User: An arginine sits on a loop of the target, a CheW-like domain-containing protein from Pseudomonadota, within reach of both chains of an antibody Fv. What surrounds it?

Target: MLRELITFEVEGQVFGLDIMAIREIRAWSPTTRLPRVPSYVAGVVNLRGTVLPVIDLGARLGWRETEATPRHAIIVTQQGQRKRRRKAALLPAPE

Starting Fv: VH: QVQLVQSGAEVKKPGASVKVSCKASGYISTYGHIHWVRQAPGQGLEWMGEIFLLNGSTNYNEKFKSRVTMTRDTSTSTVYMELSSLRSEDTAVYYCARSLYNRGMDLWGQGTTVTVSS VL: DIQMTQSPSSLSASVGDRVTITCRASQGIDHELAWYQQKPGKAPKLLIYSASSLATGVPSRFSGSGSGTDFTFTISSLQPEDIATYYCQQSFSLPLTFGQGTKLEIK

The predicted pose of the binder on its target:
């Protein structure tokens, strides 16, 4: 079976994400930073009644914190069928 | 300018199935969802479910989950909603509508009237 | 399921009046609320998303406010073309649910 990917670039490196894992793509909007969380946590998002931390992938990998713009999005993924395995990441808008 | 164009009116007997199409007349982002919303005569709006255009994943209102199937055909920019085991209370106008970036349903089809009668 | 209750169910107002419609959610929905206008025989039209953000091309006389459970939709100066039924809708949790509608008429 062919695997389709969405690609995006973080600090000059290209990454791929399997489209079958994506559940939602939301517009980024500024949020108040949470106290007592790692710096790579950009904020929170409510996904259909579940609050998830939004992970700045570049910062998580050790680069500087992302300066989010209207060209950034929150990408929500779910591994398998389990809703508790949802993750949210702040990424440049794919395409 | 972009329109969602739905298939024409349907008349069905109880127990039958109906499949309604919803075709985009121009570019529509695959990052959005197509929702199906129905409206019985003189009644309000009822959400039936959604399909994610990127990968075809679906979420159904539990009320319809056993009887509804939503699919997409990416080559024709068309989504379909099929409702089986029709009852008289399924008589309604069925709308498709697009949402993008969780910013509401900002583009609606013209509606498809489905009449279920003996 | 989150129930959305609109008030009033119907109202009449004169051209130029300020019109207010309220929507109450059965539980907190943050700002995940939209308002739609539906004219007879037509599909709904999005007016407001995220409680207060005006949809593209919607006149500025329309506005929305609120968060949590209590939301307000306002037409600052009613126009003849605003005769319609108005619906609120939450997107906080599935299933997505609409209010029962508010029918607005001109005196």
């Amino acid at each position: 079976m062919l695997r389709e990917l969405i690609t995006f670039e973080v600090e000059g490196q290209v990454f791929g994400l399997d489209i079958m894992a994506i559940r939602e793509i939301r517009a980024w909007s500024p949020t108040t930073r949470l106290p007592r969380v790692p710096s790579y946590v950009a904020g929170v998002v409510n996904l259909r009644g579940t609050v998830l931390p939004v992970i700045d992938l570049g910062a998580r990998l050790g680069w500087r914190e992302t300066e989010a713009t209207p060209r950034h999005a929150i990408i929500v993924t779910q591994q398998g069928q389990r809703k508790r395995r949802r993750k949210a990441a702040l990424l440049p808008a794919p395409e | 300018q972009v329109q969602l164009v739905q298939s024409g009116a349907e008349v069905k007997k109880p127990g039958a199935s109906v499949k309604v199409s919803c075709k985009a007349s121009g570019y529509i982002s695959t990052y959005g969802h197509i929702h199906w919303v129905r409206q019985a005569p003189g009644q309000g709006l009822e959400w039936m479910g959604e399909i994610f255009l990127l990968n075809g994943s679906t979420n159904y209102n539990e009320k319809f989950k056993s009887r509804v199937t939503m699919t997409r055909d990416t080559s024709t920019s068309t989504v379909y909603m099929e409702l089986s085991s029709l009852r008289s209370e399924d008589t309604a106008v069925y709308y498709c509508a697009r949402s993008l970036y969780n910013r509401g349903m900002d583009l609606w089809g013209q509606g498809t009237t489905v009449t279920v009668s003996s | 399921d989150i129930q959305m209750t609109q008030s009033p169910s119907s109202l009449s107002a004169s051209v130029g009046d300020r019109v207010t419609i309220t929507c109450r959610a059965s539980q907190g929905i943050d700002h995940e609320l939209a308002w739609y206008q539906q004219k007879p025989g037509k599909a709904p039209k999005l007016l407001i998303y995220s409680a207060s953000s005006l949809a593209t091309g919607v006149p500025s006389r329309f506005s929305g406010s609120g968060s949590g459970t209590d939301f307000t939709f306002t037409i600052s100066s009613l126009q003849p073309e605003d005769i319609a039924t108005y619906y609120c809708q939450q997107s906080f949790s599935l299933p997505l649910t609409f209010g029962q509608g508010t029918k607005l008429e001109i005196k």

Expert: That is R48. The site also includes a stretch from I19 to A27, mixing hydrophobic and charged side chains, and the tail at P94 and E95. H: and L: mark the antibody's heavy and light chains, each numbered sequentially; target residues have no prefix. All structures and binding changes here are computed, not measured.

User: H:Y31 packs on I6, I25 and P94 and hydrogen-bonds to the tail's backbone, while H:F52 lies along I22 through I25. What about H:Y31M with H:F52Q?

Expert: This variant is predicted to bind far worse and has no reliable pose. Losing aromatic packing may be responsible, but neither swap is isolated.

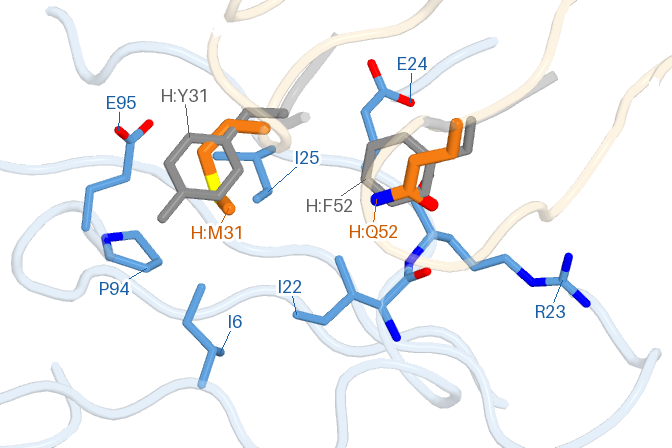
H:Y31M and H:F52Q near I6, I22 through I25 and P94, with old side chains gray, new ones orange and target residues blue. Throughout, dashed lines are the polar contacts of just the one model drawn; the text follows the consensus of the predictions, so the two can differ.

User: And L:F92H? The phenylalanine rests on N46, and its backbone bonds to that of G49.

Expert: It is predicted to be neutral. Histidine keeps the backbone bond, packs on G49 and hydrogen-bonds to N46, apparently an even trade. The baseline stays.

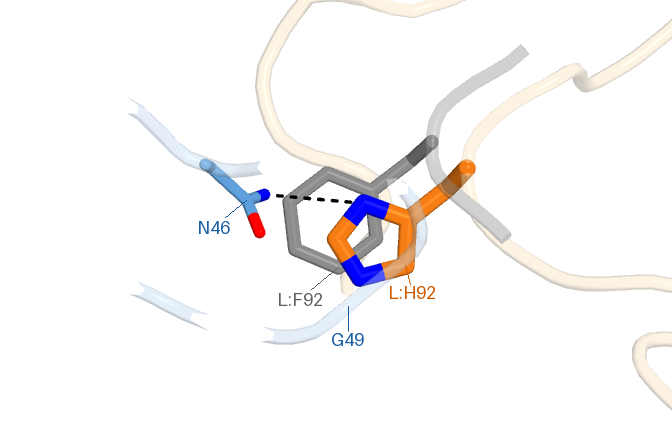
L:F92H beside N46 and G49.

User: What if H:F52L replaces the ring along I22 through I25, and L:E32R alters the salt bridge partner of R26?

Expert: The pair scores far below the baseline, with no trustworthy placement. Leucine lacks the flat face and arginine would repel R26; either could be to blame.

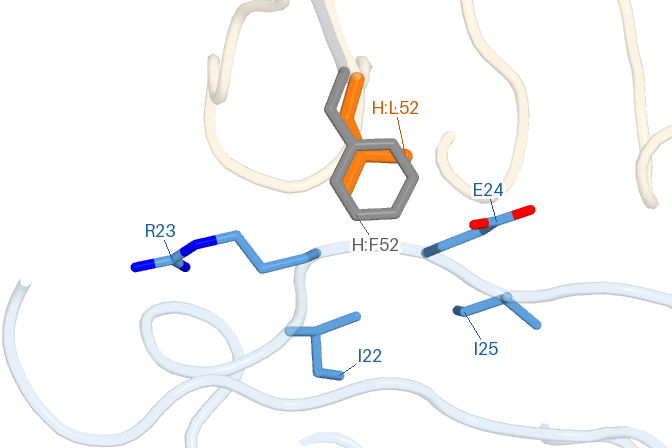
H:F52L against I22 through I25.

User: How about H:F52H at that same stretch, plus L:S93T, where serine grazes R48 and G49?

Expert: The two are computed to be strongly unfavorable, again without a dependable pose. All three variants lacking H:F52 fare this way, suggesting a need for its large nonpolar ring, though each carries another swap.

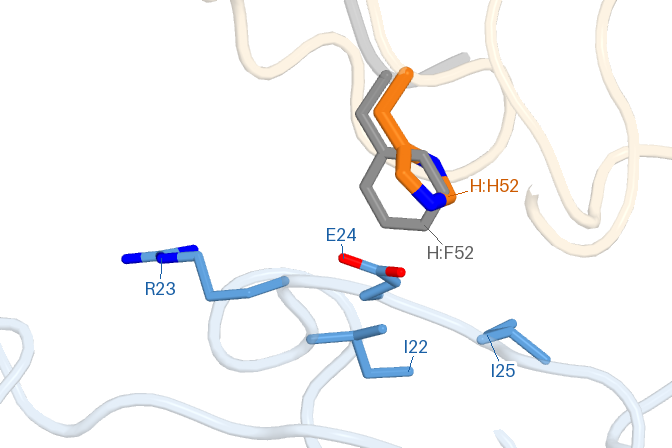
H:F52H against I22 through I25.

User: H:T30 makes no lasting contact. What does H:T30R do?

Expert: It is predicted to bind better and becomes the baseline. Arginine reaches a salt bridge with E4, and H:Y27 gains a hydrogen bond to E95, although H:Y31 loses one to P94. A long cation probably suits this acidic edge.

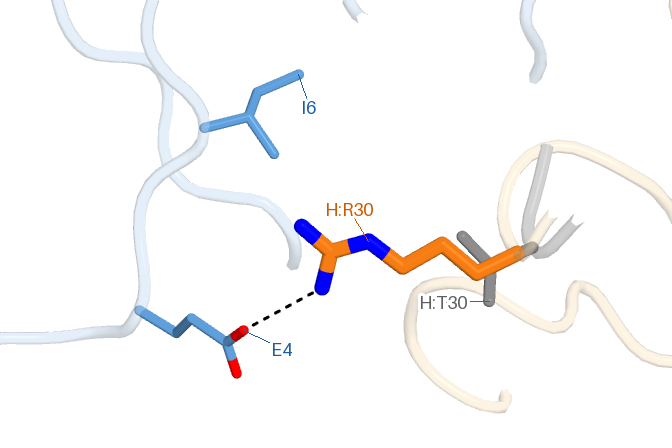
H:T30R near E4 and I6.

User: H:S57 only brushes R23, and L:S93 only brushes R48. What about H:S57R with L:S93N?

Expert: Together they are predicted to be beneficial, and both carry forward. H:R57 packs on R23 despite their like charges, and L:N93 and L:F92 pack on R48. The H:E50 salt bridge to R48 and the backbone bond to G49 disappear. Added packing may outweigh those losses, but the credit cannot be divided.

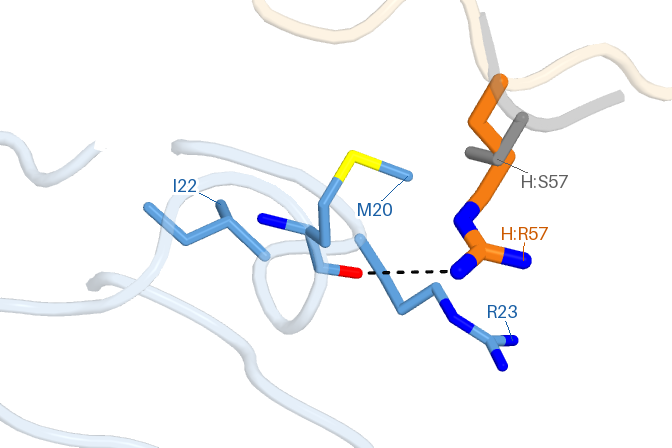
H:S57R near M20, I22 and R23.

User: H:Y31 now touches I25, P94 and E95, with a bond to the P94 backbone. And H:Y31S?

Expert: This scores above the baseline and replaces it. Serine keeps the I25 contact and the bond, while H:F52 gains packing on I25 and H:L54 on P94. A small residue seems to let its neighbors close in.

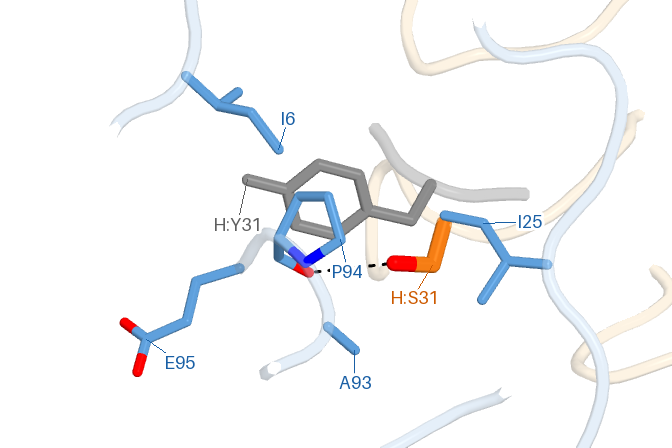
H:Y31S near I25, P94 and E95.

User: H:R57 lies against R23, and L:E32 pairs with R26. How do H:R57E and L:E32D fare?

Expert: They are predicted to be very harmful. H:E57 forms a salt bridge with R23, L:D32 keeps one with R26, and H:E50 regains R48. However, H:S31 loses its bond to P94, H:L54 leaves P94 and L:F92 leaves R48. Charge pairing apparently does not repay the lost fit.

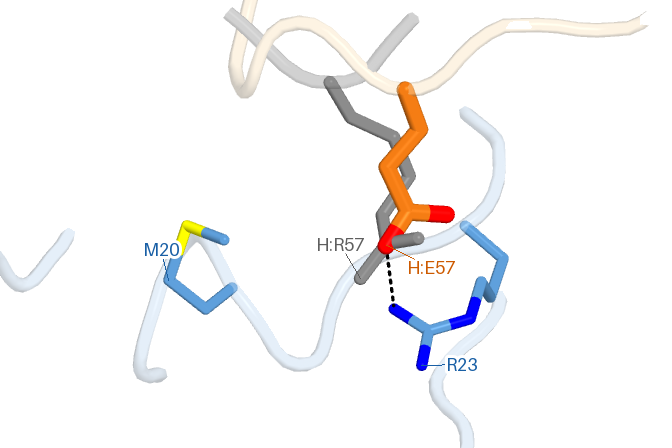
H:R57E near M20 and R23.

User: Suppose H:R57E, at R23, comes with L:F92E, whose ring covers N46, R48 and G49?

Expert: That variant is predicted to bind much worse, and its pose is too uncertain to read. Both swaps offer acids to target arginines, but may sacrifice useful packing.

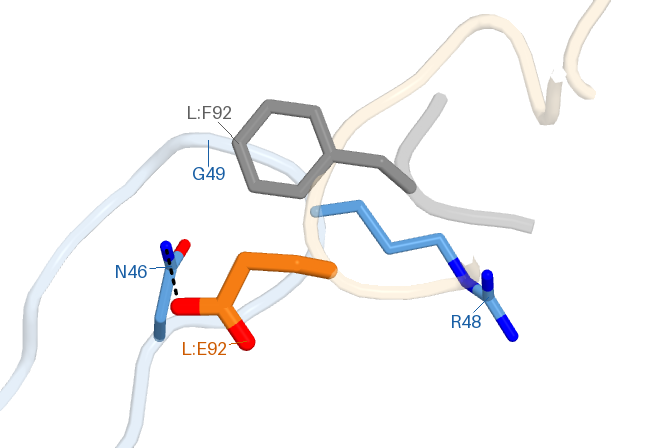
L:F92E near N46, R48 and G49.

User: H:R30 now bonds to the E95 backbone; H:S31 touches I25 and bonds to P94. What about H:R30T with H:S31Y?

Expert: The double reversion scores far below the baseline. Threonine has no stable contact, and tyrosine packs on I6, I25 and P94 while H:L54 loses P94. This fits the earlier single swaps, which favor reach at H:30 and smallness at H:31.

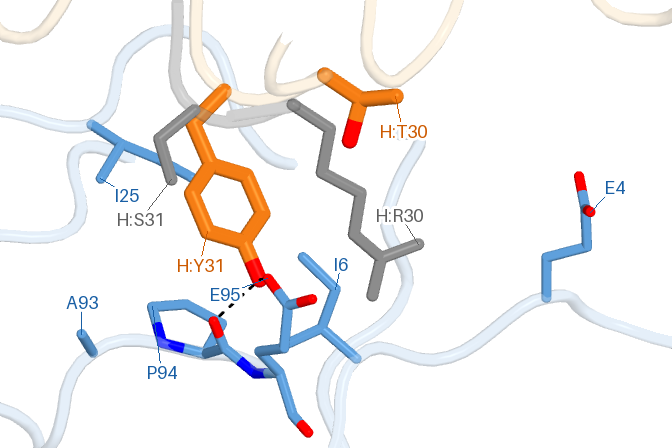
H:R30T and H:S31Y near E4, I6, I25 and P94.

User: H:H33 hardly contacts R23. What happens with H:H33L?

Expert: It is predicted to be deleterious. Leucine skims R48 and H:S31 loses both I25 and P94, while H:L54 also slips off P94. Histidine may help position its neighbors.

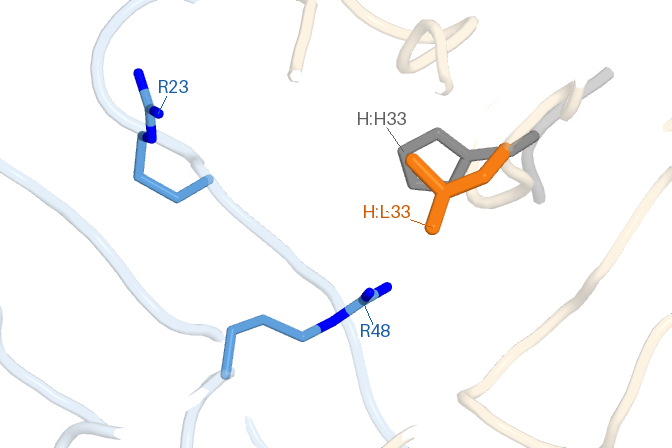
H:H33L near R23 and R48.

User: H:L54 packs on I19, I22 and P94, and L:L94 grazes R48. What about H:L54I with L:L94F?

Expert: The combination is computed to be favorable and becomes the baseline. Isoleucine retains I19 and P94 but not I22, and phenylalanine packs on R48, though L:F92 loses G49. An aromatic face plausibly suits arginine's flat cationic group, but either swap could contribute.

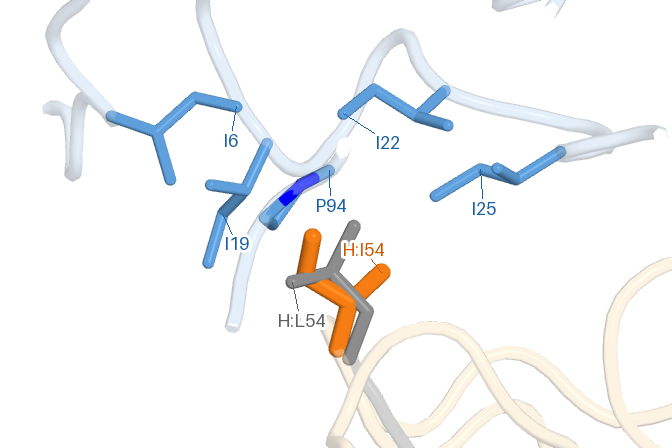
H:L54I among I6, I19, I22, I25 and P94.

User: And H:R57K, where arginine leans on R23?

Expert: It is predicted to be harmless but no gain, so arginine stays. Lysine packs on M20 and remains near R23. Either long cation seems able to find a surface here.

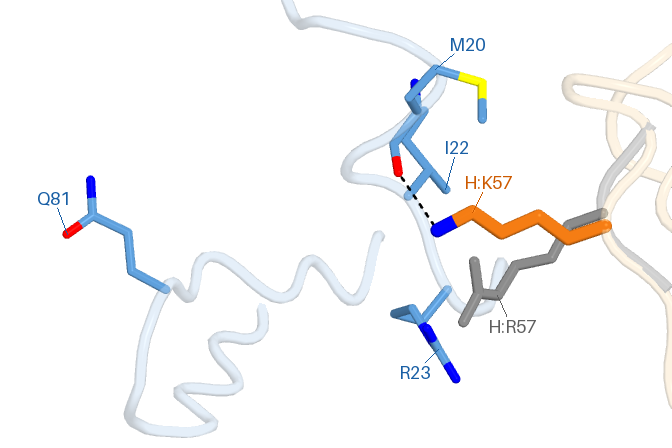
H:R57K near M20, I22 and R23.

User: What does H:S31K do to the serine's hold on I25 and the P94 backbone?

Expert: The variant is predicted to bind far worse. Lysine keeps both and packs on P94, but H:I54 loses P94 and H:Y101 loses A93. Like tyrosine, it probably crowds its neighbors.

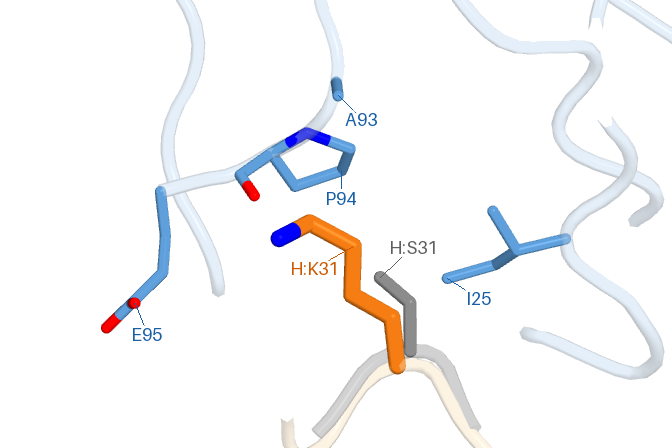
H:S31K near I25, A93 and P94.

User: L:N93 packs on R48. How about L:N93T?

Expert: It scores about level, and asparagine stays. Threonine scarcely reaches R48, but the L:S91 backbone bonds to that arginine and L:F92 regains G49, perhaps compensating.

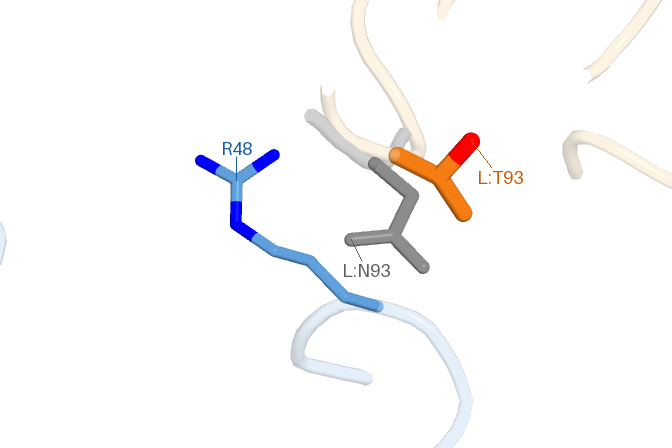
L:N93T beside R48.

User: H:R30 now just brushes I6, P94 and E95, and H:I54 packs on I19 and P94. What about H:R30T with H:I54L?

Expert: This is computed to be unfavorable. Threonine only grazes E95, leucine trades P94 for I22, and H:S31 loses I25, although H:Y101 gains a backbone bond to A27. A looser hold on the tail may explain it, with neither swap singled out.

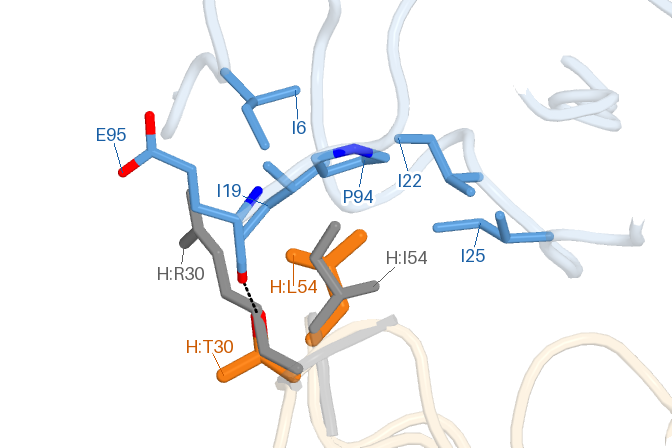
H:R30T and H:I54L near I19, I22, P94 and E95.

User: H:N55 bonds to the backbone of I19 and I22 and packs on I19 and M20. And H:N55G?

Expert: It is predicted to be harmful. Glycine makes only faint contact with I19 and M20, while H:R30 gains packing on I6. Losing the amide's hydrogen bonds is the likely cost.

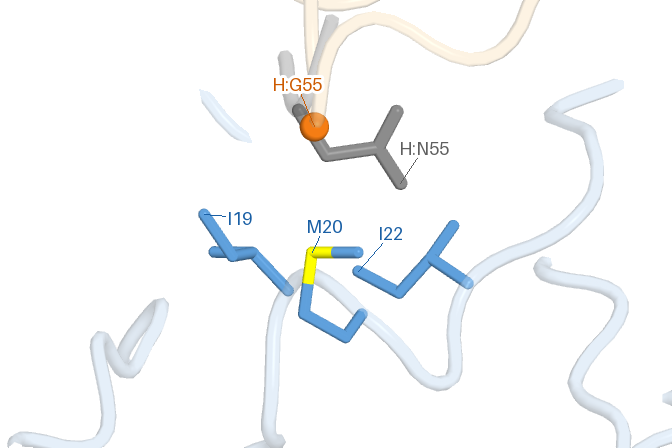
H:N55G near I19, M20 and I22.

User: Which design comes out best overall?

Expert: The one carrying H:T30R, H:Y31S, H:L54I, H:S57R, L:S93N and L:L94F. It is predicted to bind far better than the start, with a confidently modelled interface.

Final Fv: VH: QVQLVQSGAEVKKPGASVKVSCKASGYISRSGHIHWVRQAPGQGLEWMGEIFLINGRTNYNEKFKSRVTMTRDTSTSTVYMELSSLRSEDTAVYYCARSLYNRGMDLWGQGTTVTVSS VL: DIQMTQSPSSLSASVGDRVTITCRASQGIDHELAWYQQKPGKAPKLLIYSASSLATGVPSRFSGSGSGTDFTFTISSLQPEDIATYYCQQSFNFPLTFGQGTKLEIK

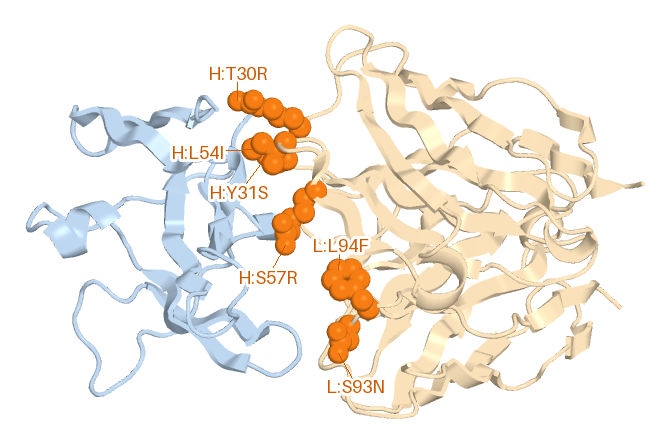
The final complex, with the target pale blue, the binder pale orange and side chains that differ from the start as orange spheres.

User: So what does this target want from a binder?

Expert: The predictions favor nonpolar packing along its I19 to A27 stretch, from H:F52, H:Y101 and a branched residue at H:54, with the H:N55 amide bonding to exposed backbone. Near the tail they favor a small H:S31 beside a long H:R30, though that arginine's contacts vary. R26 pairs with L:E32, R48 is covered by L:F92, L:N93 and L:F94, and H:57 takes arginine or lysine. Histidine is tolerated at L:92 and threonine at L:93.

They disfavor bulk at H:31, leucine at H:33 and glycine at H:55. On the weaker evidence of paired swaps, avoid replacing H:F52 or trading packing for acids merely because a target arginine is nearby.